# Mutating a nanobody against a DUF1311 domain-containing protein

The target, a DUF1311 domain-containing protein from Pseudomonadota: MKRFIPVLFCLLAVPAQALDCRQASSTPDIEQCARMTQEKTEQQLNTVYRRVLKQVEAVSANPETEEQGALKKNFIEAQRLWVKFREADCRNVYSYWSGGTIRGTMYLGCMQSRAEQRIKELQQFVENQ

The starting binder, a nanobody: QVQLQQSGGGLVQAGGSLRLSCAASGRTSSIYIMGWFRQAPGKEREFVGGIYTGIGLTTYADSVRGRFTISRDDAKATVYLQMNSLKPEDTAVYYCATTLEPPTGFSPENMAIWGQGTQVTVSS

The two are predicted to dock like this:
Amino acid sequence: MKRFIPVLFCLLAVPAQALDCRQASSTPDIEQCARMTQEKTEQQLNTVYRRVLKQVEAVSANPETEEQGALKKNFIEAQRLWVKFREADCRNVYSYWSGGTIRGTMYLGCMQSRAEQRIKELQQFVENQ
Amino acid sequence: QVQLQQSGGGLVQAGGSLRLSCAASGRTSSIYIMGWFRQAPGKEREFVGGIYTGIGLTTYADSVRGRFTISRDDAKATVYLQMNSLKPEDTAVYYCATTLEPPTGFSPENMAIWGQGTQVTVSS
């Protein structure tokens, strides 16, 4: 009678490492980190935009002048135009870097930098007004 | 106006693949982002992946990176989510979404236009 003892070789599954953006070194990981940072900044922009828009809405709801009555519409239009400008401007950055592997990171950096600038402009609008 | 019509989905065994479609109609040239989101039972809606439609740059949540791929067909105004190496944890209702207006970005609260949703079920 043959005795066979099968040796089951268990491969221990190594858990996937969470992305650490302080140590990201591959092009896909660096770009993912740029996306995460850009999205965080975008959320900050949207928070500021909503806050300022509420103040603008209050002015347009009880206007003292005809210009105040139009303020909400014009304020929203200005932000629409800025969104289109940023997309076009950052597309130029992507095109400029299109021969390289970092073009997505450069695009996301442009989108983030423009959002940071716009946050300041929106905050100043209500602080100086 | 823009409308989003989803197709695909269904039941698949673990390790399998599915492709979801999101067809846009209306003023589709105004779309600059398309996001994919999912909501599992008892969980909040989460970002899966997205595309900057003007340049074709794609980005993914960590949980699906390397398994899911977003592509587009500009002639059909359609974005695809190719889901490979599916796991039971991928079971959810999947949505495509966009916005044409501020606020912007891939957070679910910024999306103004949603597809109808499609169920993806991954069995053990």

Residues were numbered sequentially along each chain, not by an antibody scheme. The site was largely helical. The binder's CDR2 lay against target Arg91, Tyr94, Tyr107 and Leu108, while CDR3 reached target Glu42, Asn46, Tyr49, Arg50 and Arg80. Tyr32 of CDR1 touched target Val83, and the framework made polar contacts with target Asp29 and Gln32.

All structures and outcomes were computed rather than measured, with each mutation judged by the score of a predicted interface. Each mutant was built on and compared with the baseline, the best design so far.

## 1. p.Ile55Val

This CDR2 mutation was predicted to boost binding and entered the baseline. Valine, one carbon smaller, kept isoleucine's contacts with target Arg91, Tyr94 and Tyr107, while binder Leu57 gained contact with target Tyr94. The shorter side chain may have let the loop settle closer.

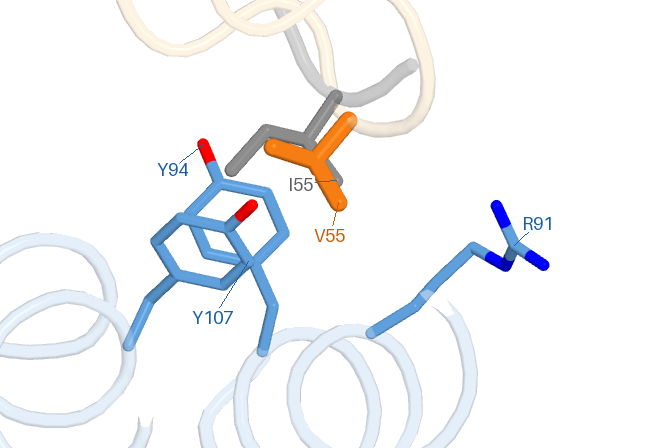
Binder p.Ile55Val, old side chain gray and new orange, with target Arg91, Tyr94 and Tyr107 in blue. Throughout, dashed lines are the polar contacts of just the one model drawn; the description keeps to bonds found in a majority of the models.

## 2. p.Pro102Asn

The mutant was far inferior by the score and was discarded. In CDR3, proline had rested against target Tyr49, Gln79 and Arg80, whereas asparagine only grazed the surface. Framework contacts with target Gln32 also weakened. A flexible, polar residue probably replaced the nonpolar ring poorly.

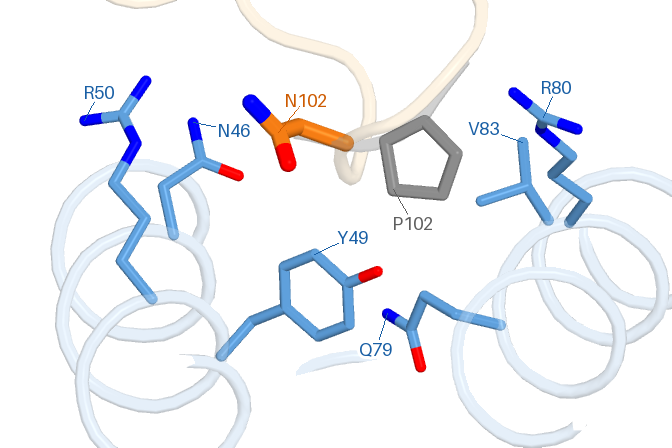
Binder p.Pro102Asn with target Tyr49, Gln79, Arg80 and Val83.

## 3. p.Leu57Tyr + p.Gly105Trp

Together these mutations were predicted to diminish binding, and neither was kept. Tyrosine retained leucine's partners and added a hydrogen bond to target Glu31, while tryptophan in CDR3 covered target Glu42, Gln43 and Asn46. However, binder Arg65 lost its salt bridge to target Asp29, and binder Pro102 left target Tyr49. The added bulk may have shifted the binder.

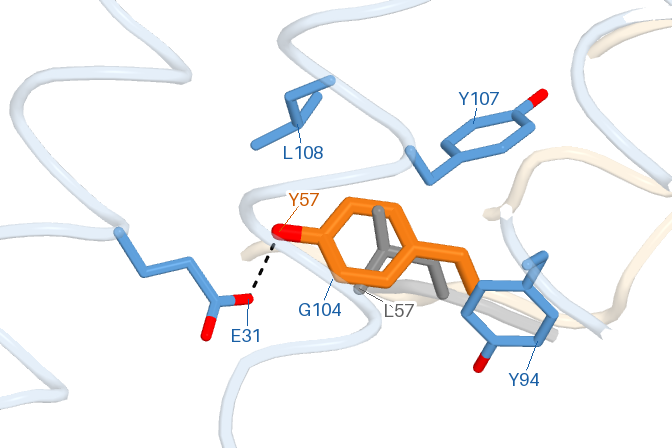
Binder p.Leu57Tyr with target Glu31, Tyr94, Tyr107 and Leu108.

## 4. p.Phe106Lys

Predicted binding fell sharply, so the baseline stood. This CDR3 phenylalanine had only brushed target Glu39, yet the lysine mutant could not be placed reliably. The contacts did not explain the loss; perhaps the ring supported the loop's own fold.

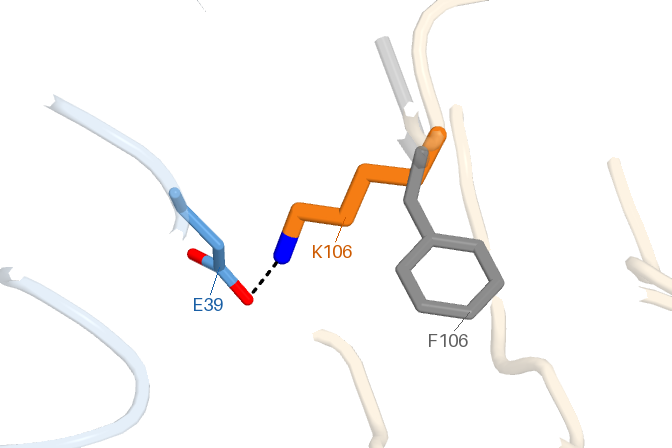
Binder p.Phe106Lys with target Glu39.

## 5. p.Val55Glu

Glutamate proved far inferior by the score, and valine stayed. The new side chain kept the same packing partners and formed a salt bridge with target Arg91, but it also approached target Glu87. Repulsion and the cost of partly burying a charge probably outweighed the attraction.

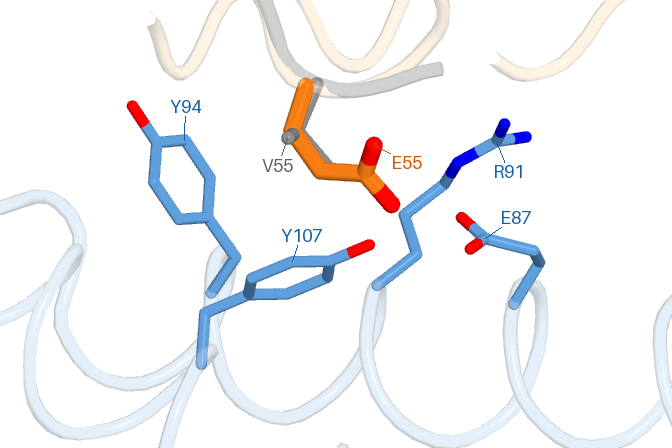
Binder p.Val55Glu with target Glu87, Arg91, Tyr94 and Tyr107.

## 6. p.Leu57Glu + p.Pro102Phe

The pair left the score essentially unchanged and was not adopted. Glutamate hydrogen-bonded to target Tyr94, but gave up target Tyr107 and Leu108 and sat near the like charge of target Glu31. Phenylalanine held target Tyr49 and Gln79 while exchanging Arg80 for Val83. The mutations could have been individually neutral or could have cancelled out.

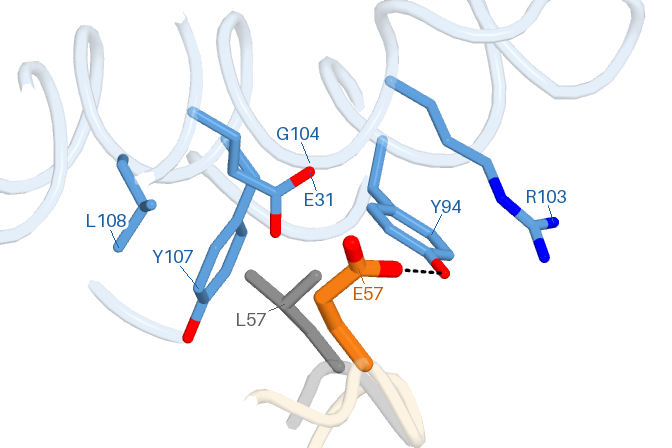
Binder p.Leu57Glu with target Glu31, Tyr94, Tyr107 and Leu108.

## 7. p.Thr59Val + p.Glu101Asp

This mutant was superior by the score, and both mutations were carried forward. In CDR2, valine replaced a hydroxyl with a methyl and still leaned on target Arg35. In CDR3, the shorter aspartate preserved the salt bridge to target Arg80. The unchanged partners left the gain unexplained, and neither mutation could be credited alone.

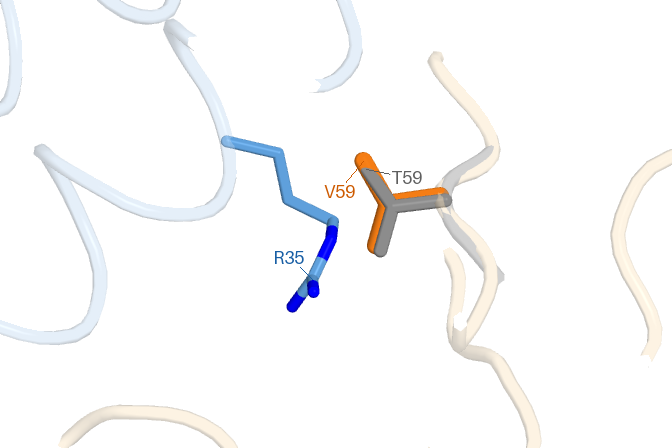
Binder p.Thr59Val with target Arg35.

## 8. p.Tyr32Trp + p.Asp101His

The combination was inferior by the score and was set aside. Tyrosine had contacted target Val83, Lys84 and Glu87, of which tryptophan kept only Val83. Histidine still touched target Arg80 but formed no salt bridge. Either loss could have contributed.

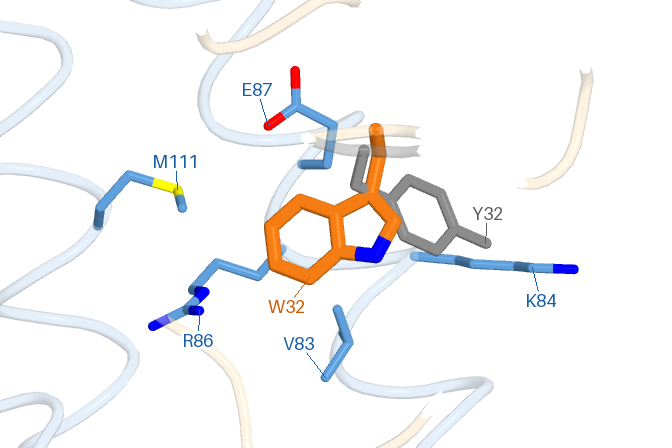
Binder p.Tyr32Trp with target Val83, Lys84 and Glu87.

## 9. p.Leu57Arg

Arginine was predicted to diminish binding greatly, so leucine remained. The mutant gained a salt bridge to target Glu31 but lost packing against target Tyr107 and Leu108. Mutant 6 had lost that packing without a net penalty, although alongside another mutation, so arginine's length or positive charge may also have mattered.

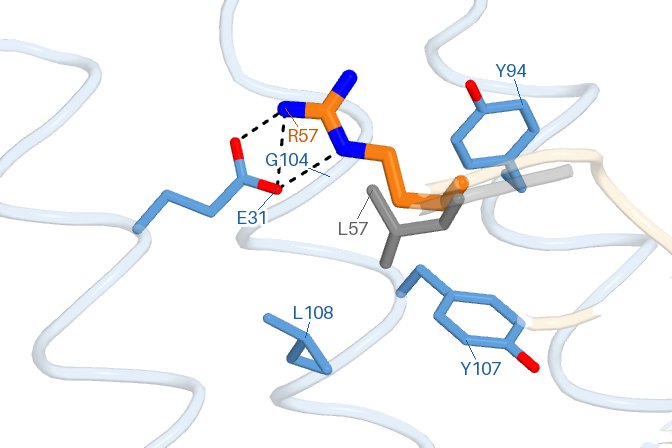
Binder p.Leu57Arg with target Glu31, Tyr94, Tyr107 and Leu108.

## 10. p.Gly105Ala

By the score, alanine was inferior, and glycine was retained. Glycine had scarcely reached target Glu42, whereas alanine met target Glu39. Farther away, binder Tyr52 and Tyr60 lost hydrogen bonds to target Gln38 and Gln32, respectively. Even a methyl group may have altered the loop's shape and the binder's seating.

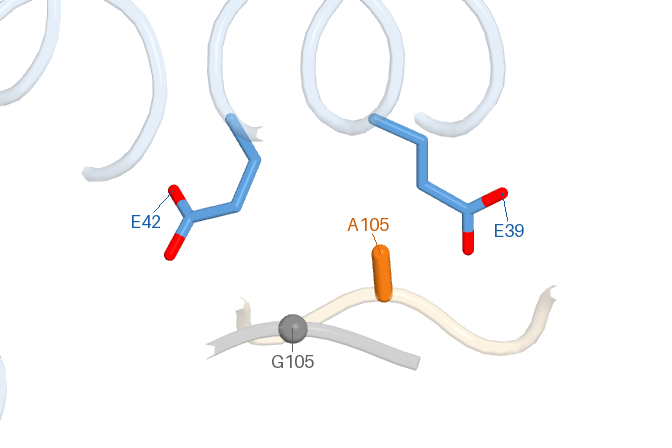
Binder p.Gly105Ala with target Glu39 and Glu42.

## 11. p.Pro103Ile

A predicted boost in binding made this CDR3 mutant the new baseline. Proline had lain against target Asn46 and Arg50; isoleucine kept Asn46 and reached Tyr49 instead. A branched hydrocarbon against an aromatic ring plausibly gave better nonpolar packing.

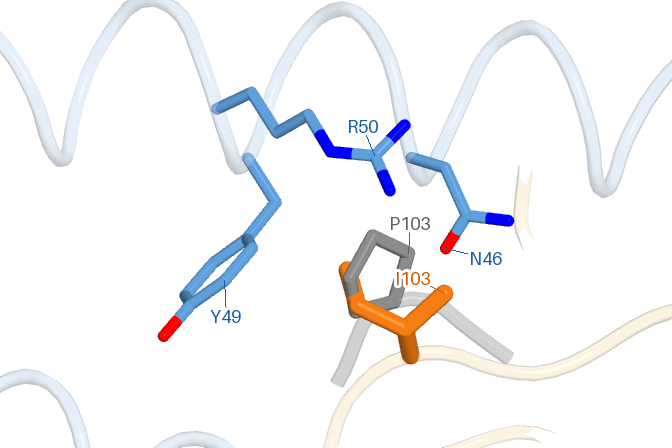
Binder p.Pro103Ile with target Asn46, Tyr49 and Arg50.

## 12. p.Asn110Asp

This CDR3 mutation was predicted to diminish binding and was dropped. Aspartate turned a hydrogen bond with target Arg50 into a salt bridge and also bonded to target Asn46. Meanwhile, binder Asp101 lost its packing and backbone hydrogen bond with target Arg80. The local gain apparently came at a greater cost elsewhere in the loop.

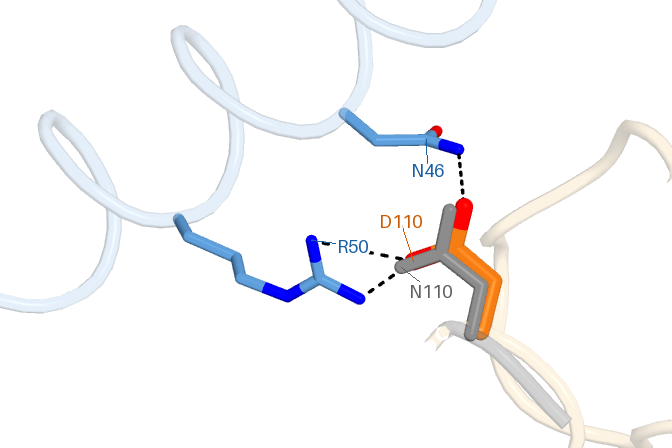
Binder p.Asn110Asp with target Asn46 and Arg50.

## 13. p.Ile103Tyr

Tyrosine was far inferior by the score, leaving isoleucine in place. It kept target Asn46 and Tyr49 and added Arg50, but its neighbours suffered. Binder Asp101 and Pro102 lost interactions with target Arg80, and binder Thr104 lost a hydrogen bond to target Arg86. The larger ring probably displaced the loop.

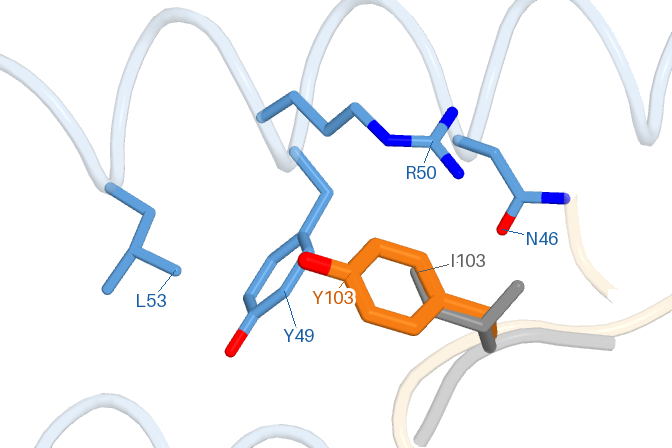
Binder p.Ile103Tyr with target Asn46, Tyr49, Arg50 and Leu53.

## 14. p.Thr104Lys

A large predicted drop in binding excluded this mutant. Threonine had hydrogen-bonded to both target Glu42 and Arg86, as a hydroxyl can by donating and accepting. Lysine kept the backbone bond to target Asn46 but merely touched Glu42, forming no salt bridge. It was probably too long for this polar niche.

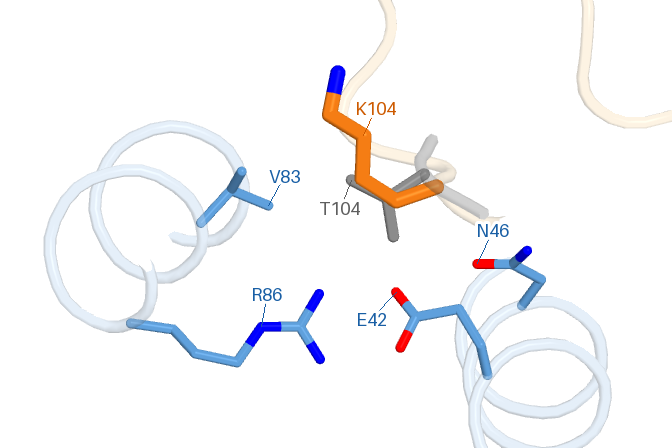
Binder p.Thr104Lys with target Glu42, Asn46, Val83 and Arg86.

## 15. p.Val55Trp

The mutant was far inferior by the score and was not retained. Tryptophan kept valine's partners and added packing and a backbone hydrogen bond with target Glu87. However, binder Tyr52 lost its hold on target Gln38 and Tyr107, suggesting that the bulky ring forced a less favorable pose.

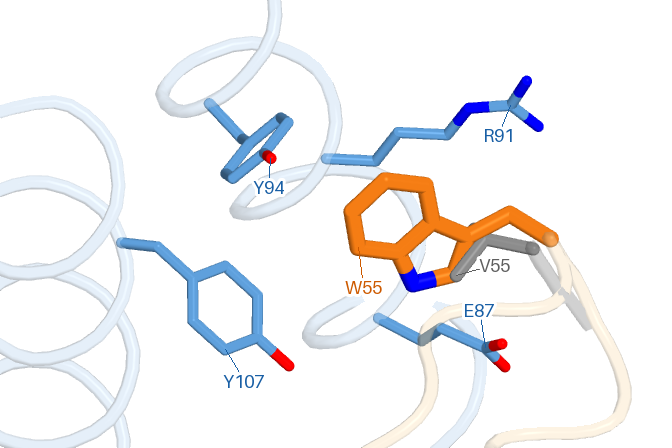
Binder p.Val55Trp, with the old binder overlaid on the new pose, beside target Glu87, Arg91, Tyr94 and Tyr107.

## 16. p.Gly105Tyr

Tyrosine was predicted to diminish binding severely, and the baseline held. Glycine had only skimmed target Glu39 and Glu42, and the mutant gave no dependable pose to interpret. Together with mutants 3 and 10, this suggested a need for glycine's small size or backbone freedom.

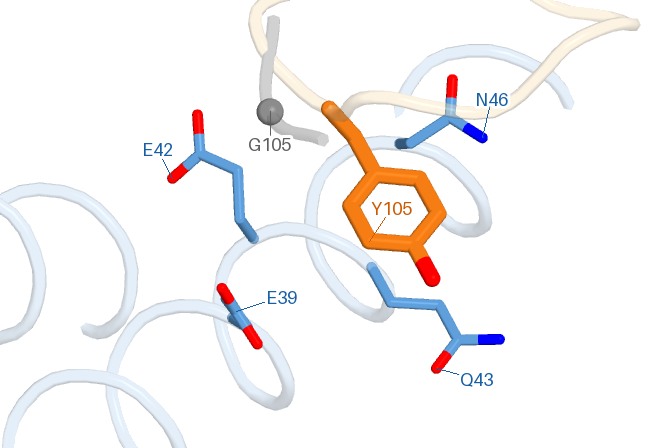
Binder p.Gly105Tyr with target Glu39, Glu42, Gln43 and Asn46.

## The final design and the target's preferences

The best design carried p.Ile55Val + p.Thr59Val + p.Glu101Asp + p.Pro103Ile. It was far superior to the start by the score, and its interface was confidently predicted.

Final sequence: QVQLQQSGGGLVQAGGSLRLSCAASGRTSSIYIMGWFRQAPGKEREFVGGIYTGVGLTVYADSVRGRFTISRDDAKATVYLQMNSLKPEDTAVYYCATTLDPITGFSPENMAIWGQGTQVTVSS

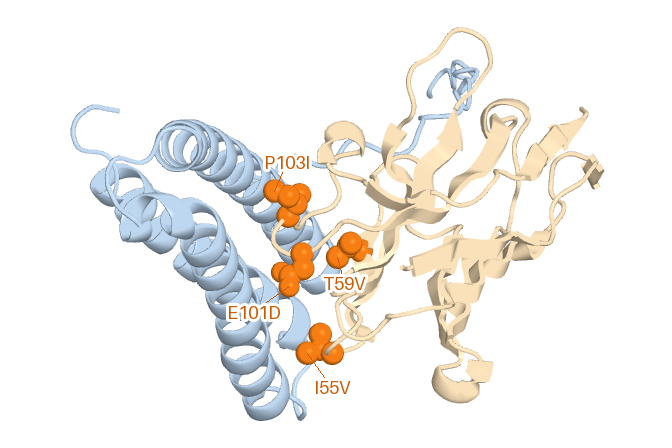
The final complex, target pale blue and binder pale orange, with the mutated side chains as orange spheres.

In CDR2, the predictions favored modest aliphatic side chains, Val55 and Leu57, on the patch around target Tyr94 and Tyr107, with binder Tyr52 bonded to target Gln38. Binder Val59, against target Arg35, and the short acidic Asp101, beside target Arg80, were favored as a pair.

In CDR3, they favored nonpolar Pro102 and Ile103 against target Tyr49, a small hydroxyl-bearing residue at binder position 104, and neutral Asn110 facing target Arg50. Binder Gly105 and Phe106 were best left alone despite their sparse contacts.

The predictions disfavored large rings at binder positions 55, 103 and 105, and new charges introduced singly at 55, 57, 104, 106 and 110. An added salt bridge or broader contact was generally not expected to help when it cost the binder established interactions.